User: A glutamate on a target loop meets both CDR1 and CDR2 of this nanobody. The target is endoribonuclease L-PSP from Burkholderiaceae, and numbering is sequential along each chain, not by an antibody scheme.

Target: MIKRINPNARASQAVRYGDNFVTGGVVAEDMSEDIVGQTKQVLKVVDDLLADADLTKNNLTRIQIWLSDIANFEGMNSVYDKWVDGSEKPVRATVESKLAHPGYLIEIQAFAYTG

Starting nanobody: QVQLQESGGGLVQAGGSLTLSCAVSGLTFSRYSFGWFRQAPGKEREFVAAIGRFRGRTYYTDSVKGRFTISRDNAKNTVFLQMNSLKPEDTAVYYCAAAFSLGADSPYREEEYNYWGQGTQVTVSS

Modelled complex:
Amino acid sequence: MIKRINPNARASQAVRYGDNFVTGGVVAEDMSEDIVGQTKQVLKVVDDLLADADLTKNNLTRIQIWLSDIANFEGMNSVYDKWVDGSEKPVRATVESKLAHPGYLIEIQAFAYTG
Amino acid sequence: QVQLQESGGGLVQAGGSLTLSCAVSGLTFSRYSFGWFRQAPGKEREFVAAIGRFRGRTYYTDSVKGRFTISRDNAKNTVFLQMNSLKPEDTAVYYCAAAFSLGADSPYREEEYNYWGQGTQVTVSS
């Protein structure tokens, strides 16, 4: 059973399939912000997608993070660490990668389990 | 179910003004960004304006800058397009659209929008 969340003409924002949940790649709407601001925007969207699926951060299993510049690792962590504080912790991978637009500093894909 | 309902269209003389409204239901309004698109007869639908969910940042196509203003009222679940100094070239069906997540370069791309209204006709006579 596959449930598609907020689909548009090109993709779904998230998909629930059986007991699994996955978001698309989430980037910032406002690229004028620095790494702290962009990370806050991205994590807020992740929270909203989880909530739309009746899930919380405690359901997260995996967080994949792409940074356009690895020098932003600690700035990203300053937001991320507060965001996960008080919740169960997912596995996490953070790498440097060129993103789809030069103004994106961060992209996150989140994975969750309902069971 | 999500519904976007445009209103406020009509016939207006060049130089005149209209305010379009888009009443939104069936979604959590504050979680969405919104856009206005328009389609003239025989032409492709084109981007007009967008307003973001984060700090209400606005975007406009060049031909409407300084004449059109997009705004949102989260308390009323309504998006507005104030159109001033209207020109015959502004004649089109105007559509409201909602997007859960917009990338920074995506406000003008229709494929990024999840929900669409039925449109309201704006006719600007010379």
């Amino acid at each position: 059973m596959i449930k598609r969340i907020n689909p548009n003409a090109r993709a779904s924002q998230a998909v629930r399939y059986g007991d699994n949940f996955v978001t698309g790649g989430v980037v910032a709407e406002d690229m004028s912000e620095d790494i702290v601001g962009q990370t806050k925007q991205v994590l807020k969207v992740v929270d909203d997608l989880l909530a739309d699926a009746d899930l919380t951060k405690n359901n997260l299993t995996r967080i994949q993070i792409w940074l356009s510049d690895i020098a932003n690792f600690e700035g990203m962590n300053s937001v991320y660490d507060k965001w996960v504080d008080g919740s169960e912790k997912p596995v996490r991978a953070t790498v440097e990668s060129k993103l789809a637009h030069p103004g994106y500093l961060i992209e996150i894909q989140a994975f969750a389990y309902t069971g | 179910q999500v519904q976007l309902q445009e209103s406020g269209g009509g016939l207006v003389q060049a130089g005149g003004s209209l305010t379009l409204s888009c009443a939104v239901s069936g979604l959590t309004f504050s979680r969405y960004s919104f856009g206005w698109f328009r389609q003239a007869p025989g032409k492709e639908r084109e981007f007009v304006a967008a307003i973001g969910r984060f700090r209400g940042r606005t975007y406009y196509t060049d031909s409407v800058k300084g004449r059109f203003t997009i705004s949102r009222d989260n308390a009323k679940n309504t998006v507005f397009l104030q159109m001033n100094s209207l020109k015959p070239e502004d004649t089109a069906v105007y559509y409201c659209a909602a997007a859960f997540s917009l990338g920074a370069d995506s406000p003008y791309r229709e494929e990024e929008y999840n929900y669409w209204g039925q449109g309201t006709q704006v006719t600007v006579s010379s």

What does L102A in CDR3 do?

Reply: All structures and binding changes here are computed predictions, not observations. L102A is predicted to be harmless. The leucine only grazes target A28 and that glutamate, E29, and alanine still grazes E29, so little is lost. The starting nanobody remains the baseline, the best design so far, on which each mutant is built.

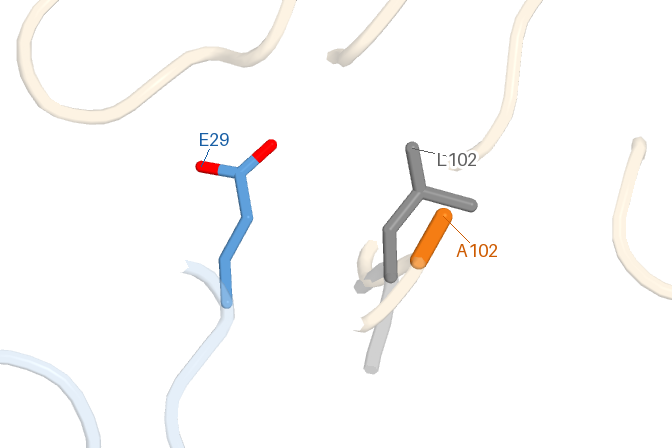
L102A beside target E29, with the old side chain gray, the new one orange and target residues blue. Only one of the repeated predictions is pictured each time, with dashes for its possible hydrogen bonds; the text goes by what most predictions agree on, which may be fewer bonds.

User: What about R31H in CDR1?

Reply: The modelled interface improves, and H31 joins the baseline. Arginine forms salt bridges with D48 and D52 on a target helix. Histidine still rests against D48 and hydrogen-bonds to D52, while binder Y115 gains a bond to target N6. A compact polar ring may fit these acids better than a long charged chain.

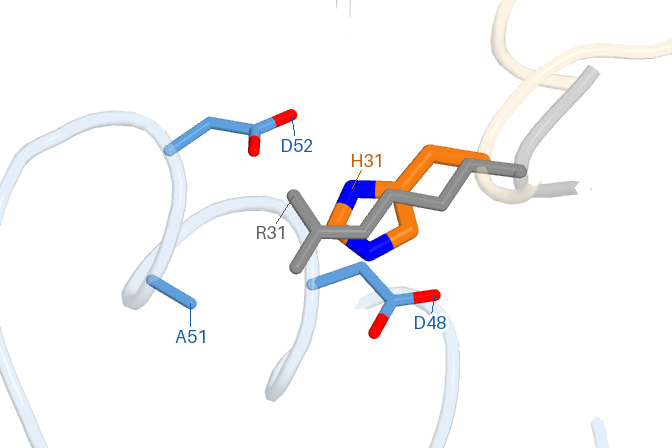
R31H with target D48, A51 and D52.

User: And S33A+Y59H?

Reply: The modelled interface holds steady, so the baseline stays. Alanine in CDR1 gives up serine's hydrogen bond to target E29, and histidine in CDR2 loses a faint contact there. New bonds from binder A104's backbone to target A28 and Y104 may compensate.

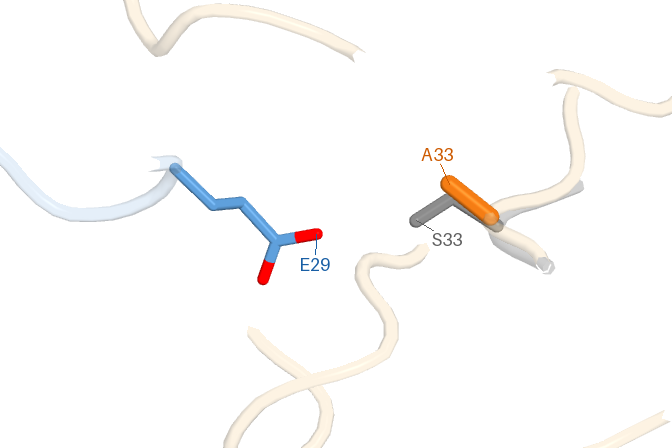
S33A beside target E29.

User: How does S33K+G103V+Y115Q fare?

Reply: This mutant is predicted to be harmful and is dropped. Despite its opposite charge, lysine only brushes target E29, losing serine's bond, and glutamine loses tyrosine's bond to target N6. V103 makes little contact, while nearby binder A104 and D105 stop packing against target M31 and H101. No single mutation can be blamed.

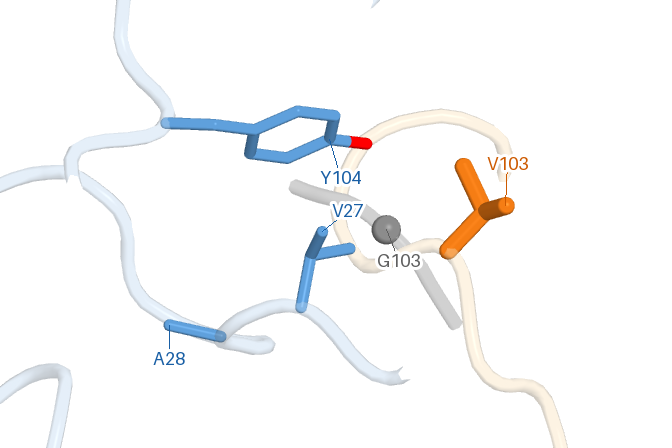
G103V with target V27, A28 and Y104.

User: What happens with F100Y in CDR3?

Reply: It is predicted to be helpful and is carried forward. Both rings lie against target Q13, V45, D48 and L49. Tyrosine gives up packing with target N6 but hydrogen-bonds to D52 and the backbone of D48 and L49. Its hydroxyl probably secures the ring at this patch's polar edge.

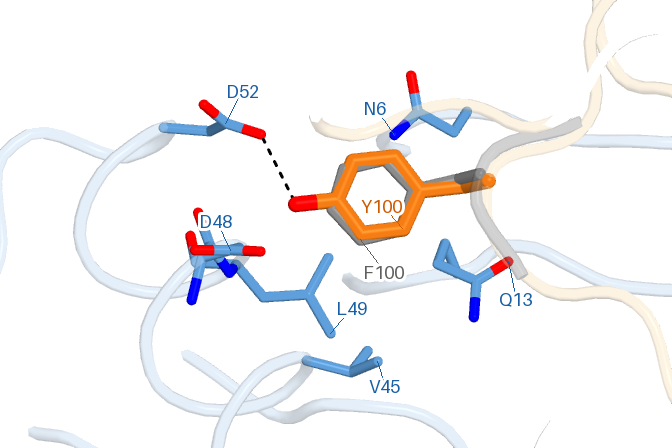
F100Y among target N6, Q13, V45, D48, L49 and D52.

User: And R53K in CDR2?

Reply: It is predicted to be harmless, and the baseline keeps arginine. Lysine merely skims target E29 and V45, losing the backbone hydrogen bond to E29 and the salt bridge to target D48. The contacts do not explain why this costs so little.

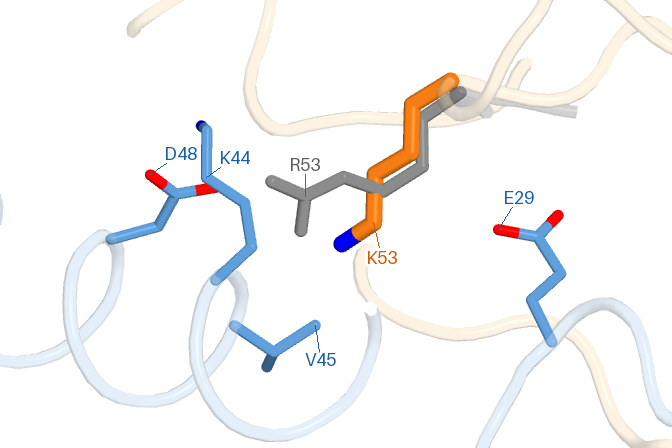
R53K with target E29, K44, V45 and D48.

User: What does Y32F+R57K do?

Reply: The modelled interface improves, and both mutations enter the baseline. In CDR2, lysine keeps the salt bridge to target D30 and adds packing against it. In CDR1, phenylalanine loses a hydrogen bond to target N6. The closer fit at D30 may outweigh that loss, but the two effects are not separated here.

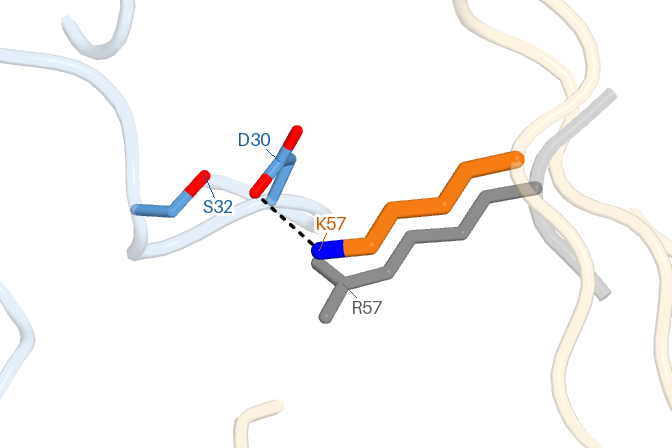
R57K near target D30 and S32.

User: What about Y100F?

Reply: The modelled interface deteriorates, so Y100 stays. Phenylalanine covers much the same patch but cannot bond to target D52 or the backbone of D48 and L49. The swap in both directions thus points to the hydroxyl's value.

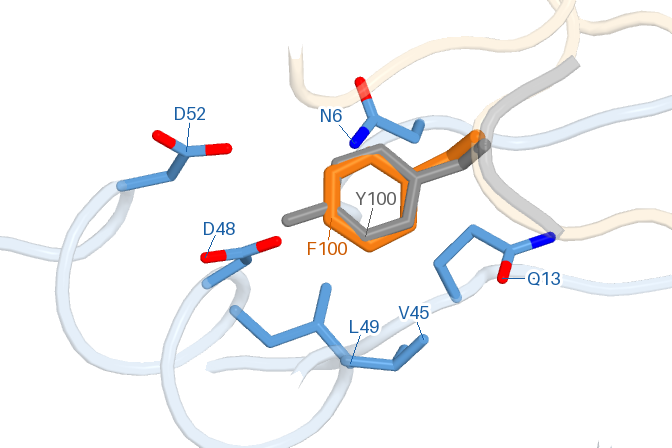
Y100F among target N6, Q13, V45, D48, L49 and D52.

User: And R55K+K57R?

Reply: This pair is predicted to be harmless, leaving the baseline unchanged. Binder position 55 keeps its salt bridge to target E33, and 57 both packs and pairs with target D30. Either positive side chain seems to suit these loop acids, which cautions against crediting lysine for the earlier gain.

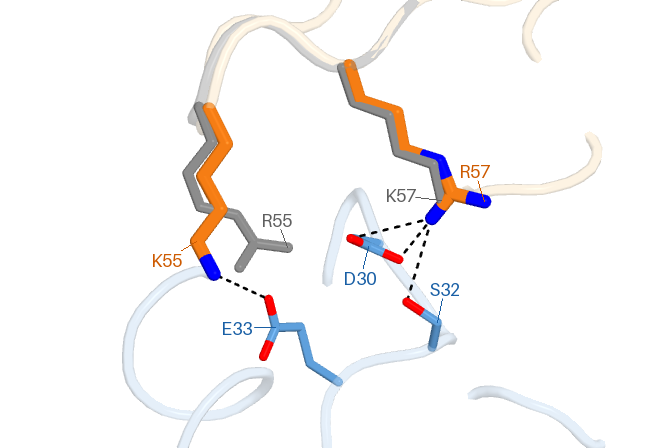
K57R and R55K with target D30, S32 and E33.

User: How about S33H+Y59M+E111N?

Reply: The modelled interface deteriorates sharply, and the mutant is discarded. Histidine loses serine's bond to target E29, and methionine makes no lasting contact. Asparagine in CDR3 keeps the backbone pairing with target A9 but loses the bond to N8 and the salt bridge to R10. That bridge and serine's bond each vanish in harmless mutants too, so combined losses or bulk at binder position 33 may be responsible.

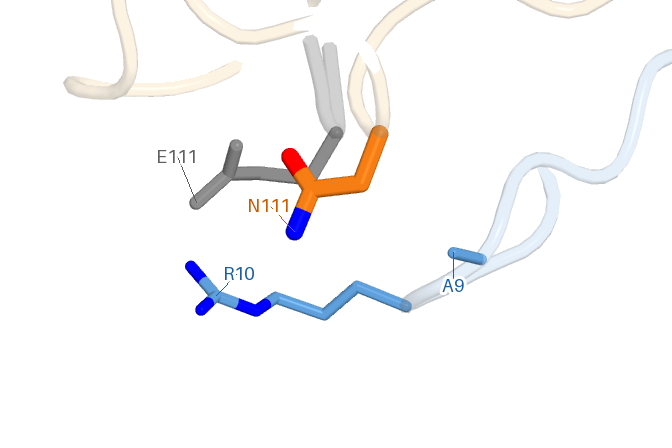
E111N beside target A9 and R10.

User: What comes of R53Y+Y113A?

Reply: It is predicted to be harmful, and neither mutation is kept. Tyrosine trades the salt bridge with target D48 for packing against E29 and V45, which binder F54 loses, suggesting that the rings compete. Binder position 113 only grazes target N8 either way, though it could contribute too.

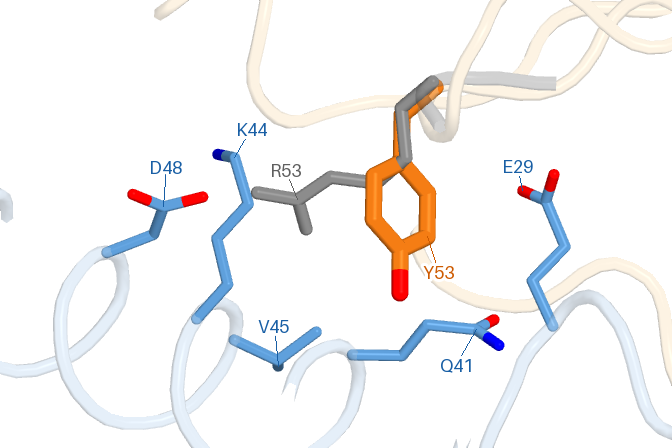
R53Y with target E29, Q41, K44, V45 and D48.

User: And S101L+G103P+D105P in CDR3?

Reply: Together they are predicted to be helpful, giving a new baseline. Leucine presses against target V27 and E29, where serine offers little. P105 settles against target H101, and binder E112 gains a salt bridge to target R10. P103 has no stable contact, but the prolines may stiffen the loop in a useful shape. The credit belongs to the set.

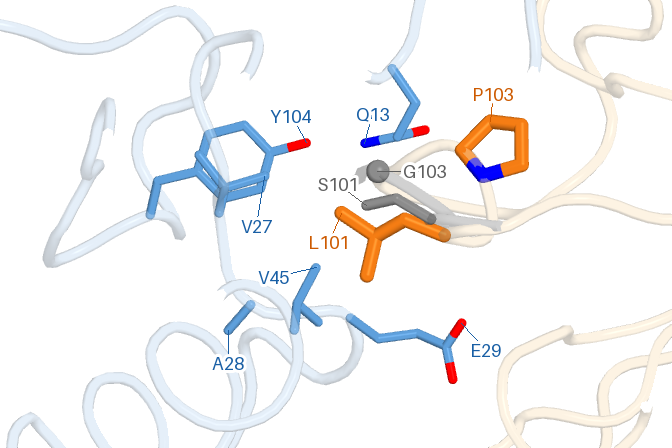
S101L and G103P with target Q13, V27, A28, E29, V45 and Y104.

User: What about G52S+P107V+E112Q+N114S?

Reply: The modelled interface improves, and all four are adopted. S52 in CDR2 adds a hydrogen bond to target E29. S114 bonds to the backbone of target P7 as well as N6. Q112 loses the bridge to target R10 but keeps its backbone bond to N8, and V107, like proline, makes no steady contact. The small hydroxyl side chains plausibly help, though neither is isolated.

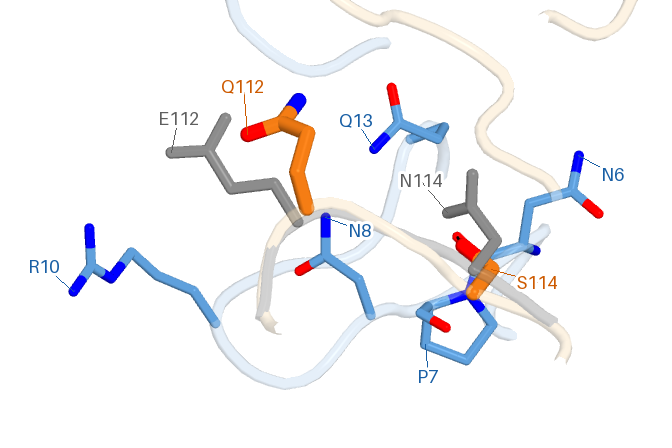
N114S and E112Q with target N6, P7, N8, R10 and Q13.

User: How does S52G+L102F fare?

Reply: With this pair the modelled interface deteriorates, so the baseline stands. Glycine removes serine's bond to target E29, and binder position 102 exchanges its backbone bond to E29 for packing. Binder R53 and F54 regain backbone bonds there, apparently without making up the difference, and binder E111 loses its bridge to target R10.

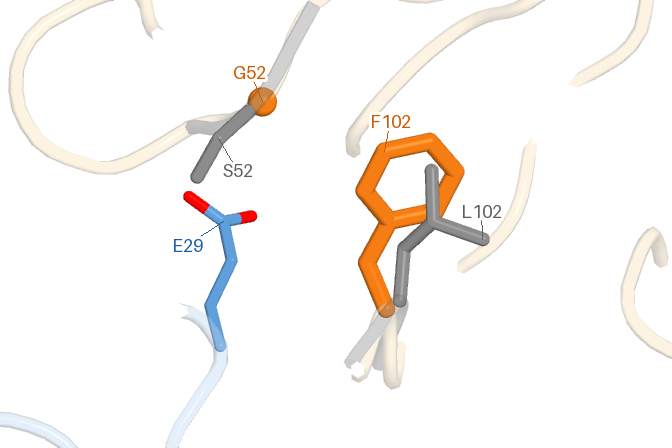
L102F and S52G beside target E29.

User: And Y59H alone?

Reply: It is predicted to be harmless but is not retained. Only a glancing contact with target E29 disappears, suggesting this position contributes little.

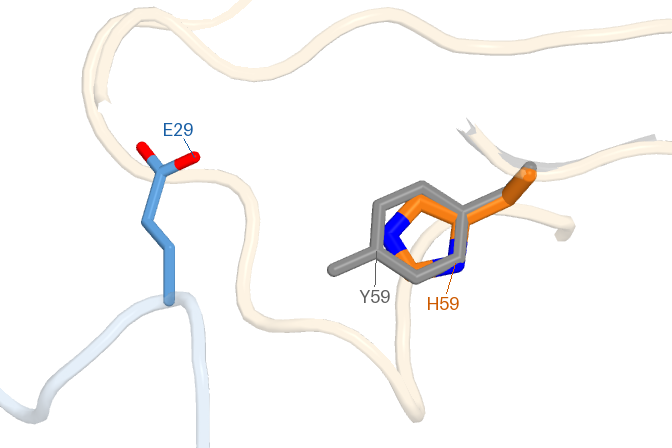
Y59H near target E29.

User: What does Y113W do?

Reply: This CDR3 mutation is predicted to be harmful, and tyrosine stays. Both rings scarcely reach target N8, so the contacts do not explain the result.

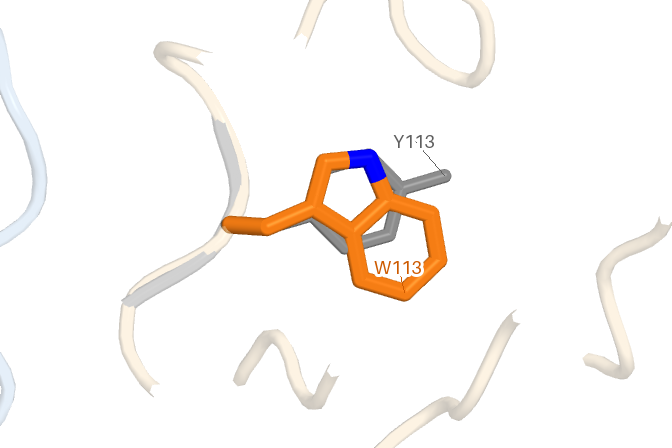
Y113W, with no target residue close enough to be drawn.

User: Which design comes out best?

Reply: The baseline carrying R31H+Y32F+G52S+R57K+F100Y+S101L+G103P+D105P+P107V+E112Q+N114S. Its modelled interface improves greatly on the start and is predicted with confidence.

Its sequence: QVQLQESGGGLVQAGGSLTLSCAVSGLTFSHFSFGWFRQAPGKEREFVAAISRFRGKTYYTDSVKGRFTISRDNAKNTVFLQMNSLKPEDTAVYYCAAAYLLPAPSVYREEQYSYWGQGTQVTVSS

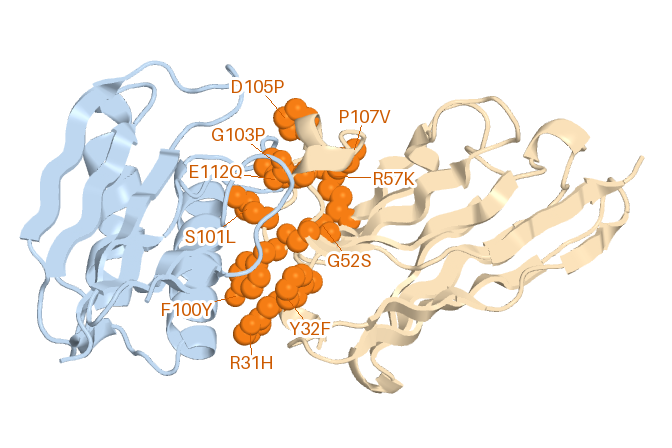
The final complex, with the target pale blue, the binder pale orange and side chains that differ from the start as orange spheres.

User: So what does this target want from a binder?

Reply: Along the target helix, the predictions favor rings: binder Y100, whose hydroxyl has the clearest support, H31 beside target D48 and D52, and the unvaried F54 against target Q41, K44 and V45.

Around target E29 they favor small hydrogen-bond donors, such as binder S33 and S52, along with backbone bonds from CDR3. Either lysine or arginine serves at binder 55 and 57, facing target E33 and D30.

On evidence from combined mutations, they also favor hydrophobic L101 with prolines at 103 and 105, covering target V26, V27, M31, H101 and Y104. Binder S114 and acidic E111 hold the target loop from N6 to R10.

They disfavor losing the hydroxyl at binder 100 or placing tryptophan at 113. Less certainly, they argue against bulk at 33, aromatic rings at 53 or 102, and replacing binder E111 or Y115.